The target is a PIN domain-containing protein from Cyclobacteriaceae.

Target sequence: MALKVFFDANVLLDFFLDRSEQSNELTRIFQWVDEGKISGYWSISVIQICSYYICKAKGVAIGKELLELMLEKFALISGDRHTVTVALKSSQSDIEDAIHYFMALENGIDIILTSDQDFQKLSSNSLRILSVKELETFCSAHF

Starting nanobody, numbered sequentially: DVQLQASGGGSVQAGGSLRLSCVASQNVDDFPITGWYRQVPGSQRERVALIFKGRPFYAGSVEGRFTISRDNAKNSIYLQMNNLKPEDSAVYYCRALNGGDYWGQGTQVTVSS

Here is the predicted structure of the unmutated complex.
């Protein structure tokens, strides 16, 4: 029932730091997370990136509070040696994106949510990779 | 420096209501995060509710029963607590975060069965 969505660090930073013109769509997506219609996922690497930029922009106390709130809302997934191996053997030149792709696939993620247009081109039948606007549109039609 | 004065605690029976108030010495809009936390003796303070980007976020144990709000004209942060349970008994602290981390002195809430 709940749609399993992996959130890219830049999408989360756009929300926390008000960096996106799609702030209404992001707000609606987070409402669906609160309602349990979207099951949110992130990884240690996403947490590390978010912690660096949030703490730099707003200070450590705010950074810790926001990350703790997110740990209550989002489930953590990880890859392993196999994940990295298949990513390195793939034809993808962006190694980080490839690792995220195979990690998401191995963990049964339905959708990767990203603002990276090059990453979105890797979208497949096995794993959709959508922009914020595309996910909001998809969920509005199906919820 | 920033001062936070909490009030509104008291004793009530289970099912009752209380409203906590926290008055800040400056405009509450200056704080990206404002909220209420609680602590029982021997435990760490836990988040009850906070406001970030004008949106409330609640601990699961209080969702649907508590409401956090702000009144910028009065530099105040409120916590409306309905359908109180004995488990809600604690000292409640307001908090405000910007570049600094500021806490109120606390107000006791006691809920008897």
């Amino acid at each position: 029932m709940a749609l399993k969505v992996f959130f890219d660090a830049n999408v989360l930073l756009d929300f926390f730091l008000d960096r996106s013109e799609q702030s209404n769509e992001l707000t609606r997506i987070f409402q669906w997370v609160d309602e349990g219609k979207i099951s949110g996922y992130w990884s240690i690497s996403v947490i590390q990136i978010c912690s660096y930029y949030i703490c730099k922009a707003k200070g450590v106390a705010i950074g810790k509070e926001l990350l703790e709130l997110m740990l209550e809302k989002f489930a953590l997934i990880s890859g392993d040696r196999h994940t990295v191996t298949v990513a390195l053997k793939s034809s993808q030149s962006d190694i980080e994106d490839a690792i995220h792709y195979f990690m998401a696939l191995e963990n049964g993620i339905d959708i990767i949510l990203t603002s990276d247009q090059d990453f979105q081109k890797l979208s497949s039948n096995s794993l959709r990779i959508l922009s914020v606007k595309e996910l909001e549109t998809f969920c509005s039609a199906h919820f | 420096d920033v001062q936070l004065q909490a009030s509104g605690g008291g004793s009530v029976q289970a099912g009752g209501s209380l409203r906590l108030s926290c008055v800040a010495s400056q405009n509450v809009d200056d704080f990206p995060i404002t909220g209420w936390y609680r602590q029982v003796p021997g435990s760490q303070r836990e988040r009850v509710a906070l406001i970030f980007k004008g949106r409330p976020f609640y601990a699961g144990s209080v969702e649907g029963r508590f409401t956090i709000s702000r009144d910028n004209a009065k530099n105040s942060i409120y916590l409306q607590m309905n359908n109180l349970k004995p488990e809600d008994s604690a000292v409640y602290y307001c908090r405000a975060l910007n570049g600094g981390d500021y806490w109120g002195q606390g107000t006791q809430v006691t809920v008897s069965s």

All structures and binding outcomes here are computed predictions, not measurements.

## Step 1: R55K, R95S

Problem: The binder's Arg55 (CDR2) and Arg95 (CDR3) form salt bridges with the target's Asp34 and Glu65, respectively. Is the R55K, R95S variant predicted to bind more strongly?

Solution: No, far more weakly, with no reliable placement on the target. Lysine keeps the charge but serine does not, which may leave Glu65 poorly compensated. The start remains the working design.

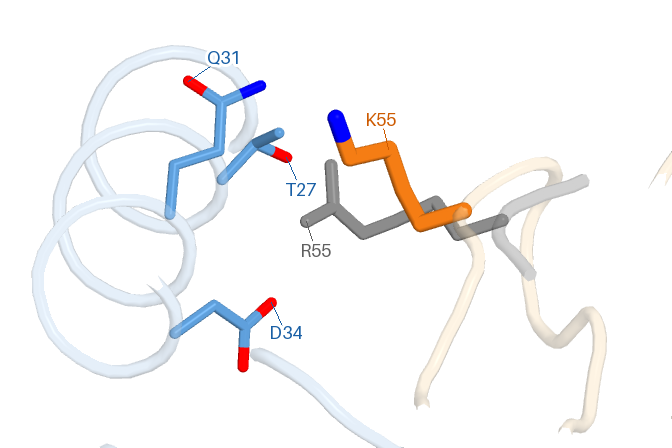
R55K near the target's Thr27, Gln31 and Asp34, with the old side chain gray, the new orange and target residues blue. Here and below, any dashes link polar atoms that lie close in one sampled model; the text counts only contacts that most of the models share.

## Step 2: I33Y, F52L

Problem: The binder's Ile33 (CDR1) rests against the target's Ile62, Glu65 and Leu66, and Phe52 (CDR2) against target Phe16 and Leu66. How do I33Y and F52L affect predicted binding?

Solution: Very negatively, and the pose becomes uncertain. Tyrosine may crowd the helix while leucine covers less of the hydrophobic patch. Neither is kept.

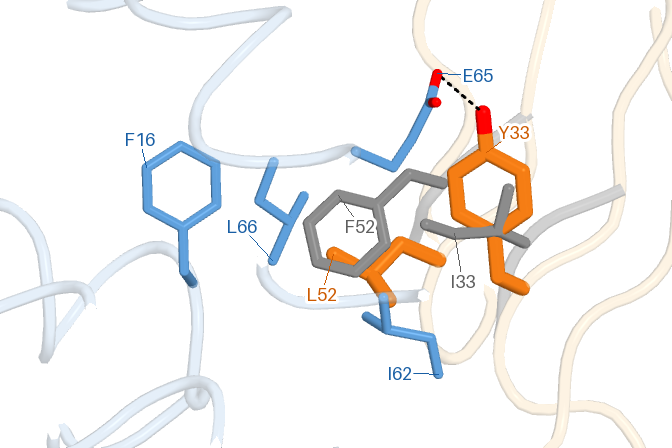
I33Y and F52L beside target Phe16, Ile62, Glu65 and Leu66.

## Step 3: L50E, L97R

Problem: The binder's Leu50 (CDR2) touches the target's Glu65, and Leu97 (CDR3) touches target Ala61, Ile62 and Glu65. Suppose L50E and L97R are introduced. What happens to predicted binding?

Solution: It weakens sharply, leaving no dependable pose. The new glutamate may repel Glu65, and arginine brings charge to a largely nonpolar spot. Both are discarded.

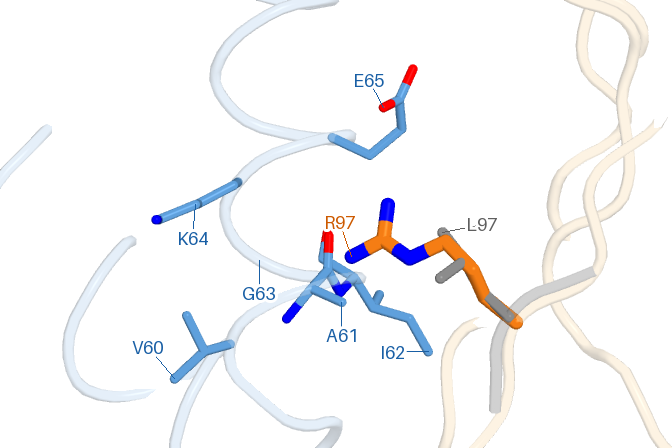
L97R overlaid on the earlier pose, near target Ala61, Ile62 and Glu65.

## Step 4: I33L, R55S, L97F

Problem: The binder's Ile33 and Leu97 share the target's Ile62 and Glu65, while Arg55 pairs with target Asp34. With I33L, R55S and L97F, is binding predicted to drop?

Solution: Yes, steeply, and no clear pose emerges. Altered hydrophobic shapes or the missing charge could be responsible. The working design stands.

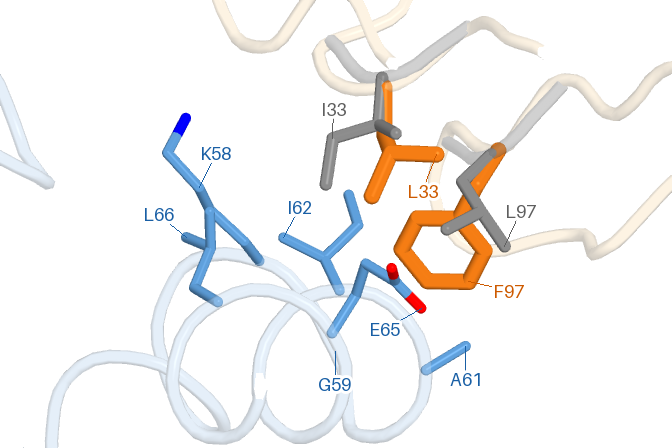
L97F and I33L overlaid on the earlier pose, near target Ala61, Ile62, Glu65 and Leu66.

## Step 5: F52I, F57W, R95S

Problem: The binder's Phe52 meets the target's Phe16 and Leu66, Phe57 (CDR2) meets target Leu69, and Arg95 pairs with target Glu65. Does the F52I, F57W, R95S variant bind less well in the prediction?

Solution: Yes, much less well, with its placement unresolved. R95S again accompanies a large loss, though the reshaped hydrophobic contacts may contribute. None is kept.

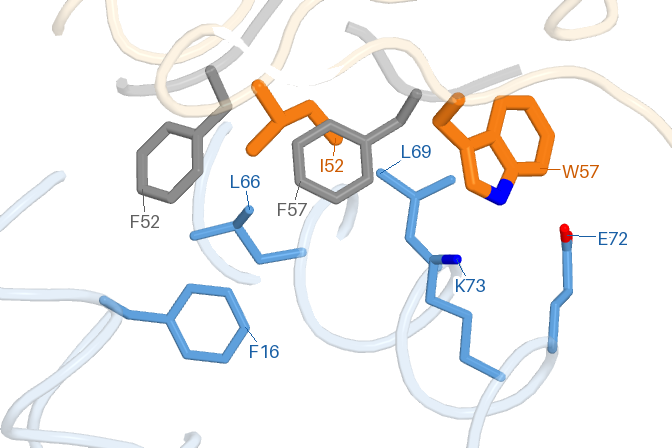
F57W and F52I near target Phe16, Leu66 and Leu69.

## Step 6: R55H, F57R

Problem: The binder's Arg55 pairs with the target's Asp34, and Phe57 lies against target Leu69. Is the R55H, F57R variant predicted to be worse at binding?

Solution: Yes, worse. His55 only grazes target Gln31 and Asp34. Arg57 takes over the Asp34 bridge and still touches Leu69, but may be repelled by the target's nearby Lys73. Both are dropped.

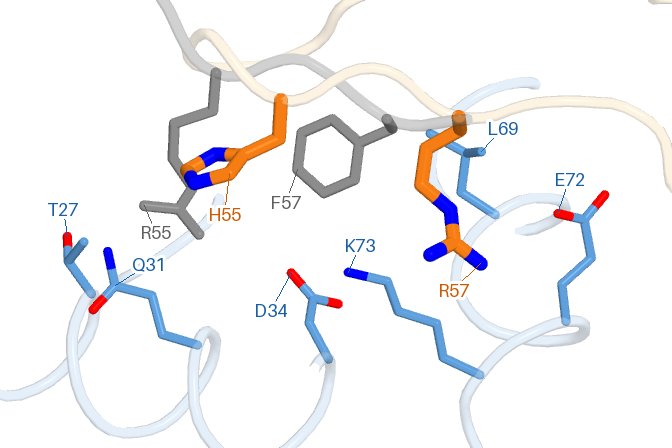
F57R and R55H near target Gln31, Asp34, Leu69 and Lys73.

## Step 7: P32G, F52Y, P56A

Problem: The binder's Pro32 (CDR1) touches the target's Ile62, Phe52 touches target Phe16 and Leu66, and Pro56 (CDR2) has no lasting contact. Is the P32G, F52Y, P56A variant predicted to bind more strongly?

Solution: Yes, and it becomes the working design. Tyr52 keeps its packing and hydrogen-bonds to Phe16's backbone, Gly32 skims Ile62, and Ala56 stays clear. The binder's Arg55 and Phe57 now reach target Phe15, while its Lys53 loses a hydrogen bond to Phe15's backbone and nears target Lys58. The new hydroxyl may help, as may loops freed of proline.

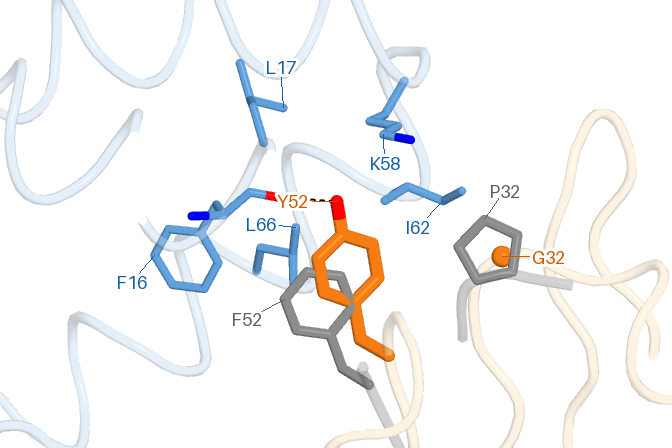
F52Y and P32G near target Phe16, Ile62 and Leu66.

## Step 8: V28I, K53S

Problem: The binder's Val28 (CDR1) makes no steady contact, while Lys53 (CDR2) bridges to the target's Asp18 close to target Lys58. How do V28I and K53S affect predicted binding?

Solution: Positively, so both are carried forward. Ser53 hydrogen-bonds to Asp18, probably retaining a polar link without repelling Lys58. Ile28 stays off the interface, though an indirect effect is possible.

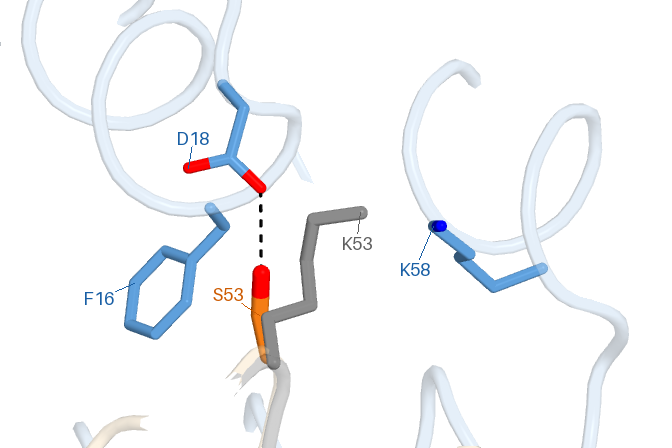
K53S near target Phe16, Asp18 and Lys58.

## Step 9: Y52V, S53A, F57L

Problem: The binder's Tyr52 and Ser53 hydrogen-bond to the target's Phe16 backbone and Asp18, respectively, and Phe57 covers target Phe15 and Leu69. Suppose Y52V, S53A and F57L are introduced. What happens to predicted binding?

Solution: It weakens. Val52 and Leu57 keep hydrophobic contacts, but the hydrogen bonds vanish with the hydroxyls, a plausible cause. The working design stays.

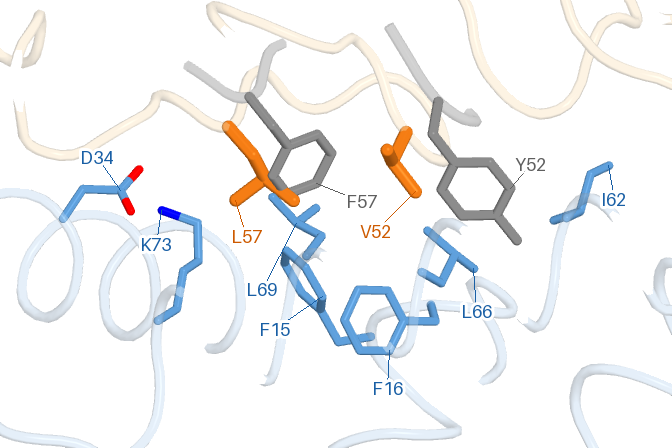
F57L and Y52V near target Phe15, Phe16, Leu66 and Leu69.

## Step 10: Y52N, S53K, L97Y

Problem: The binder's Tyr52 and Ser53 hold the target's Phe16 and Asp18, and Leu97 contacts target Ala61 and Ile62. With Y52N, S53K and L97Y, is binding predicted to drop?

Solution: Yes, greatly, with no convincing pose. Lysine at 53 is compatible with earlier poses, so the lost ring at 52 or added bulk at 97 seems likelier to blame. None is kept.

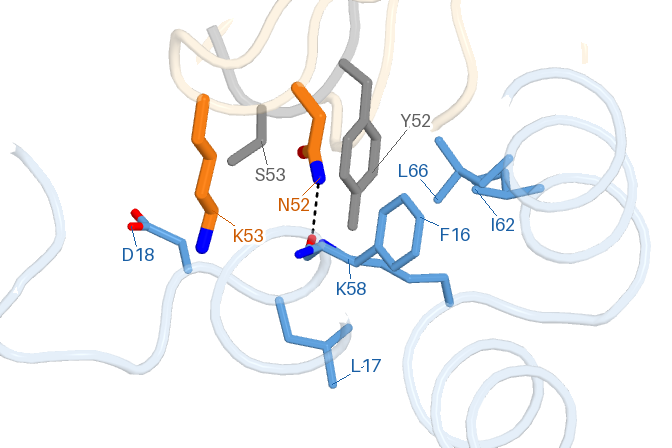
Y52N and S53K near target Phe16, Asp18, Lys58 and Leu66.

## Step 11: G32N, Y52L

Problem: The binder's Gly32 skims the target's Ile62, and Tyr52 nestles against target Phe16 and Leu66. Does the G32N, Y52L variant bind less well in the prediction?

Solution: Yes, far less well, and its position is unclear. Leucine lacks both ring and hydroxyl, while asparagine may constrain CDR1. Both are discarded.

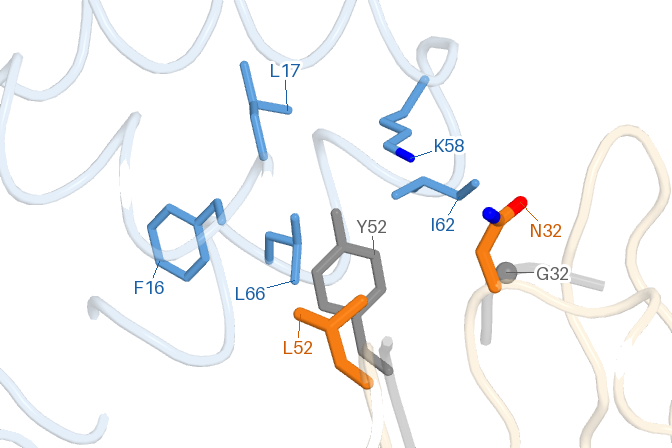
Y52L and G32N near target Phe16, Ile62 and Leu66.

## Step 12: I33V, F57P

Problem: The binder's Ile33 contacts the target's Ile62, Glu65 and Leu66, and Phe57 contacts target Phe15 and Leu69. Is the I33V, F57P variant predicted to be worse at binding?

Solution: Yes, far worse, without a trustworthy pose. Both side chains shrink, probably leaving gaps, and proline may distort the backbone. Neither is kept.

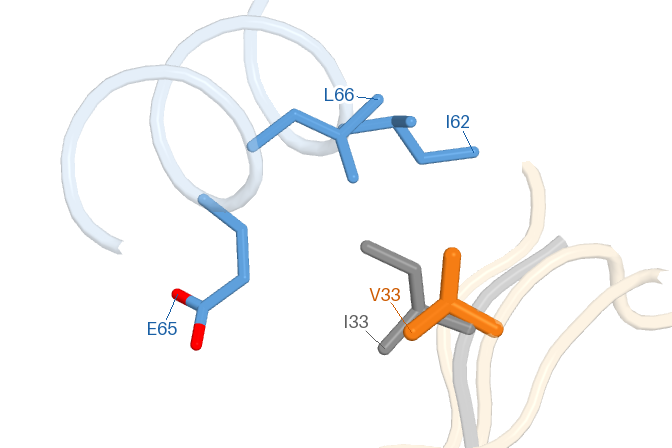
I33V overlaid on the earlier pose, beside target Ile62, Glu65 and Leu66.

## Step 13: R55S, L97Y

Problem: The binder's Arg55 now bridges to the target's Asp18 and hydrogen-bonds to target Ser23 and Phe15's backbone. Binder Leu97 touches target Ala61 and Ile62. Is the R55S, L97Y variant predicted to bind more strongly?

Solution: No, much more weakly, with no settled placement. Serine is probably too short for that network, and tyrosine may fit poorly. The working design stands.

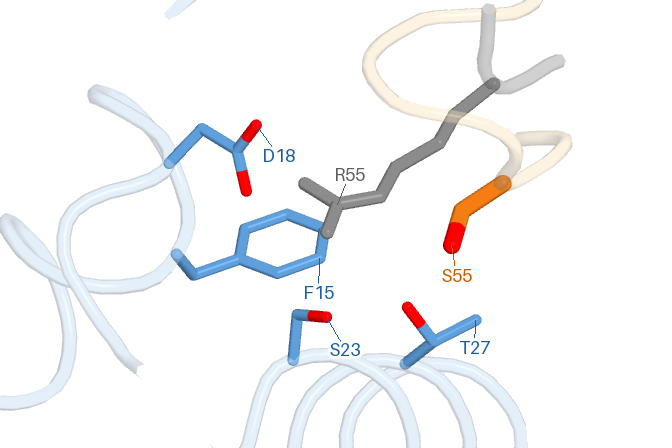
R55S near target Phe15, Asp18 and Ser23.

## Step 14: S53H, N98A

Problem: The binder's Ser53 hydrogen-bonds to the target's Asp18, and Asn98 (CDR3) brushes target Ala61 and Ile62. How do S53H and N98A affect predicted binding?

Solution: Negatively. His53 bonds to target Lys58 instead of Asp18, perhaps a poorer exchange, and Ala98 only brushes Ile62. Both are dropped.

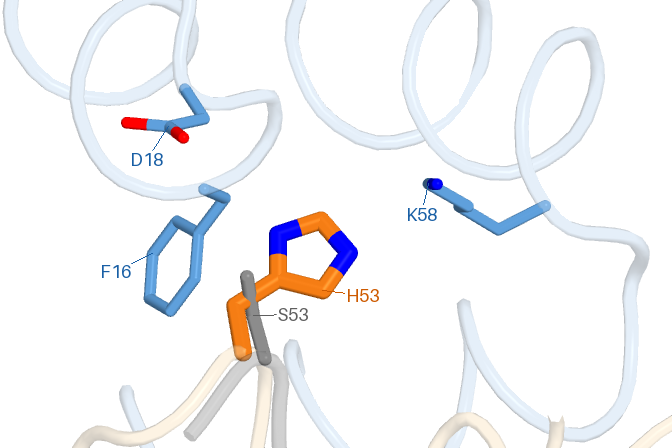
S53H near target Phe16, Asp18 and Lys58.

## Step 15: L97I, G99S

Problem: The binder's Leu97 lies against the target's Ala61 and Ile62, and Gly99 (CDR3) has no lasting contact. Suppose L97I and G99S are introduced. What happens to predicted binding?

Solution: It improves, giving a new working design. Ile97 also reaches target Glu65, and Ser99 grazes Ala61. The binder's Tyr52 gains contact with Ile62, and its Arg47 with target Glu68. The pair may seat the binder more snugly on this helix.

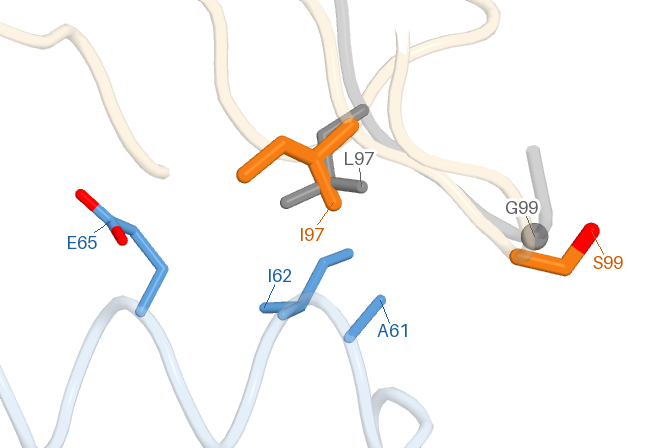
L97I and G99S beside target Ala61, Ile62 and Glu65.

## Step 16: G32D, R55N, Y58G

Problem: The binder's Gly32 skims the target's Ile62, Arg55 engages target Phe15, Asp18 and Ser23, and Tyr58 (CDR2) hydrogen-bonds through its backbone to target Lys73. With G32D, R55N and Y58G, is binding predicted to drop?

Solution: Yes. Asp32 gains a salt bridge to target Lys58, and Gly58 keeps the backbone bond. Asn55 touches Phe15 and bonds to target Thr27 but loses Asp18 and Ser23, while the binder's Arg47 loses target Glu68. These losses probably outweigh the gains, and none of the changes is kept.

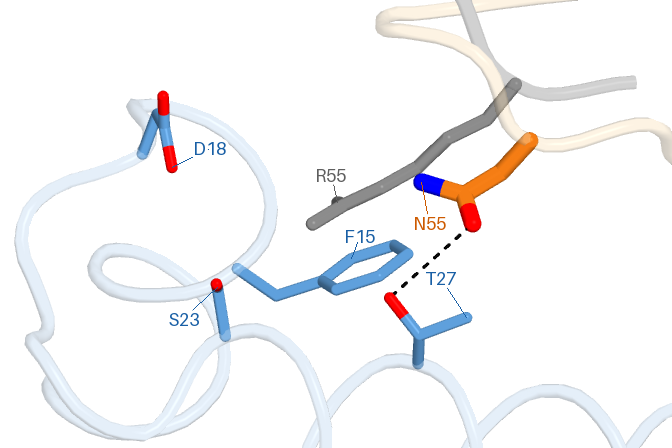
R55N near target Phe15, Asp18, Ser23 and Thr27.

## Step 17: I33M, R95L, S99N

Problem: The binder's Ile33 and Arg95 both meet the target's Glu65, and Ser99 grazes target Ala61. Does the I33M, R95L, S99N variant bind less well in the prediction?

Solution: Yes, far less well, with no reliable pose. Leucine cannot form the salt bridge, and flexible methionine may pack less neatly. All are discarded.

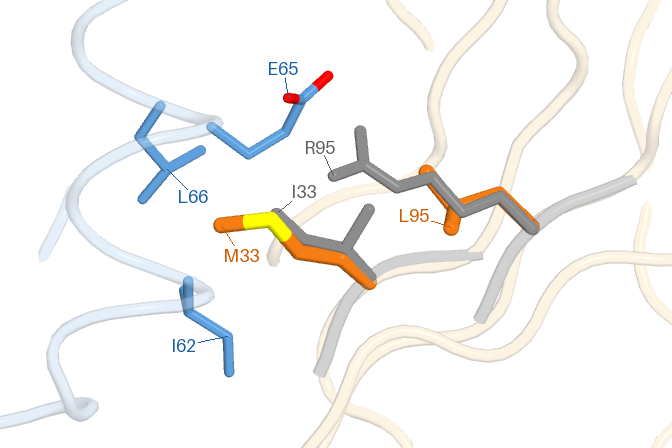
I33M and R95L overlaid on the earlier pose, beside target Ile62, Glu65 and Leu66.

## What the target wants

The best design comes from step 15 and carries V28I, P32G, F52Y, K53S, P56A, L97I and G99S. It is predicted to bind far better than the start, with a confidently modelled interface.

Final sequence: DVQLQASGGGSVQAGGSLRLSCVASQNIDDFGITGWYRQVPGSQRERVALIYSGRAFYAGSVEGRFTISRDNAKNSIYLQMNNLKPEDSAVYYCRAINSGDYWGQGTQVTVSS

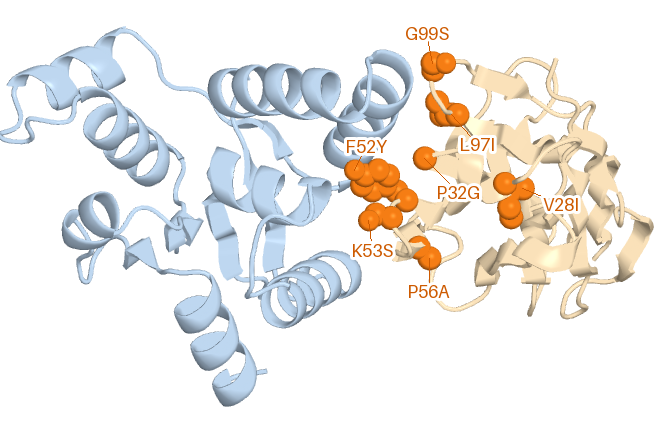
The final complex, target pale blue and binder pale orange, with side chains that differ from the start as orange spheres.

The predictions favor branched hydrophobic side chains, the binder's Ile33 and Ile97, against the target helix spanning Ala61 to Leu66. They favor aromatic rings, binder Tyr52 and Phe57, over target Phe15, Phe16, Leu66 and Leu69, with the tyrosine also bonding to Phe16's backbone.

Acidic target residues appear to want polar partners. The binder's Arg95 and framework Tyr37 and Arg47 meet target Glu65, with Arg47 also reaching Glu68 and Glu72. The binder's small Ser53 and long Arg55 hold target Asp18.

The predictions argue against replacing binder Ile33, Arg55, Phe57 or Arg95, removing the ring at 52, or putting aromatic or charged residues at 97. Like charges near target Lys58, Glu65 or Lys73 also look unfavorable. Every step combines changes, so each single-position preference remains an inference.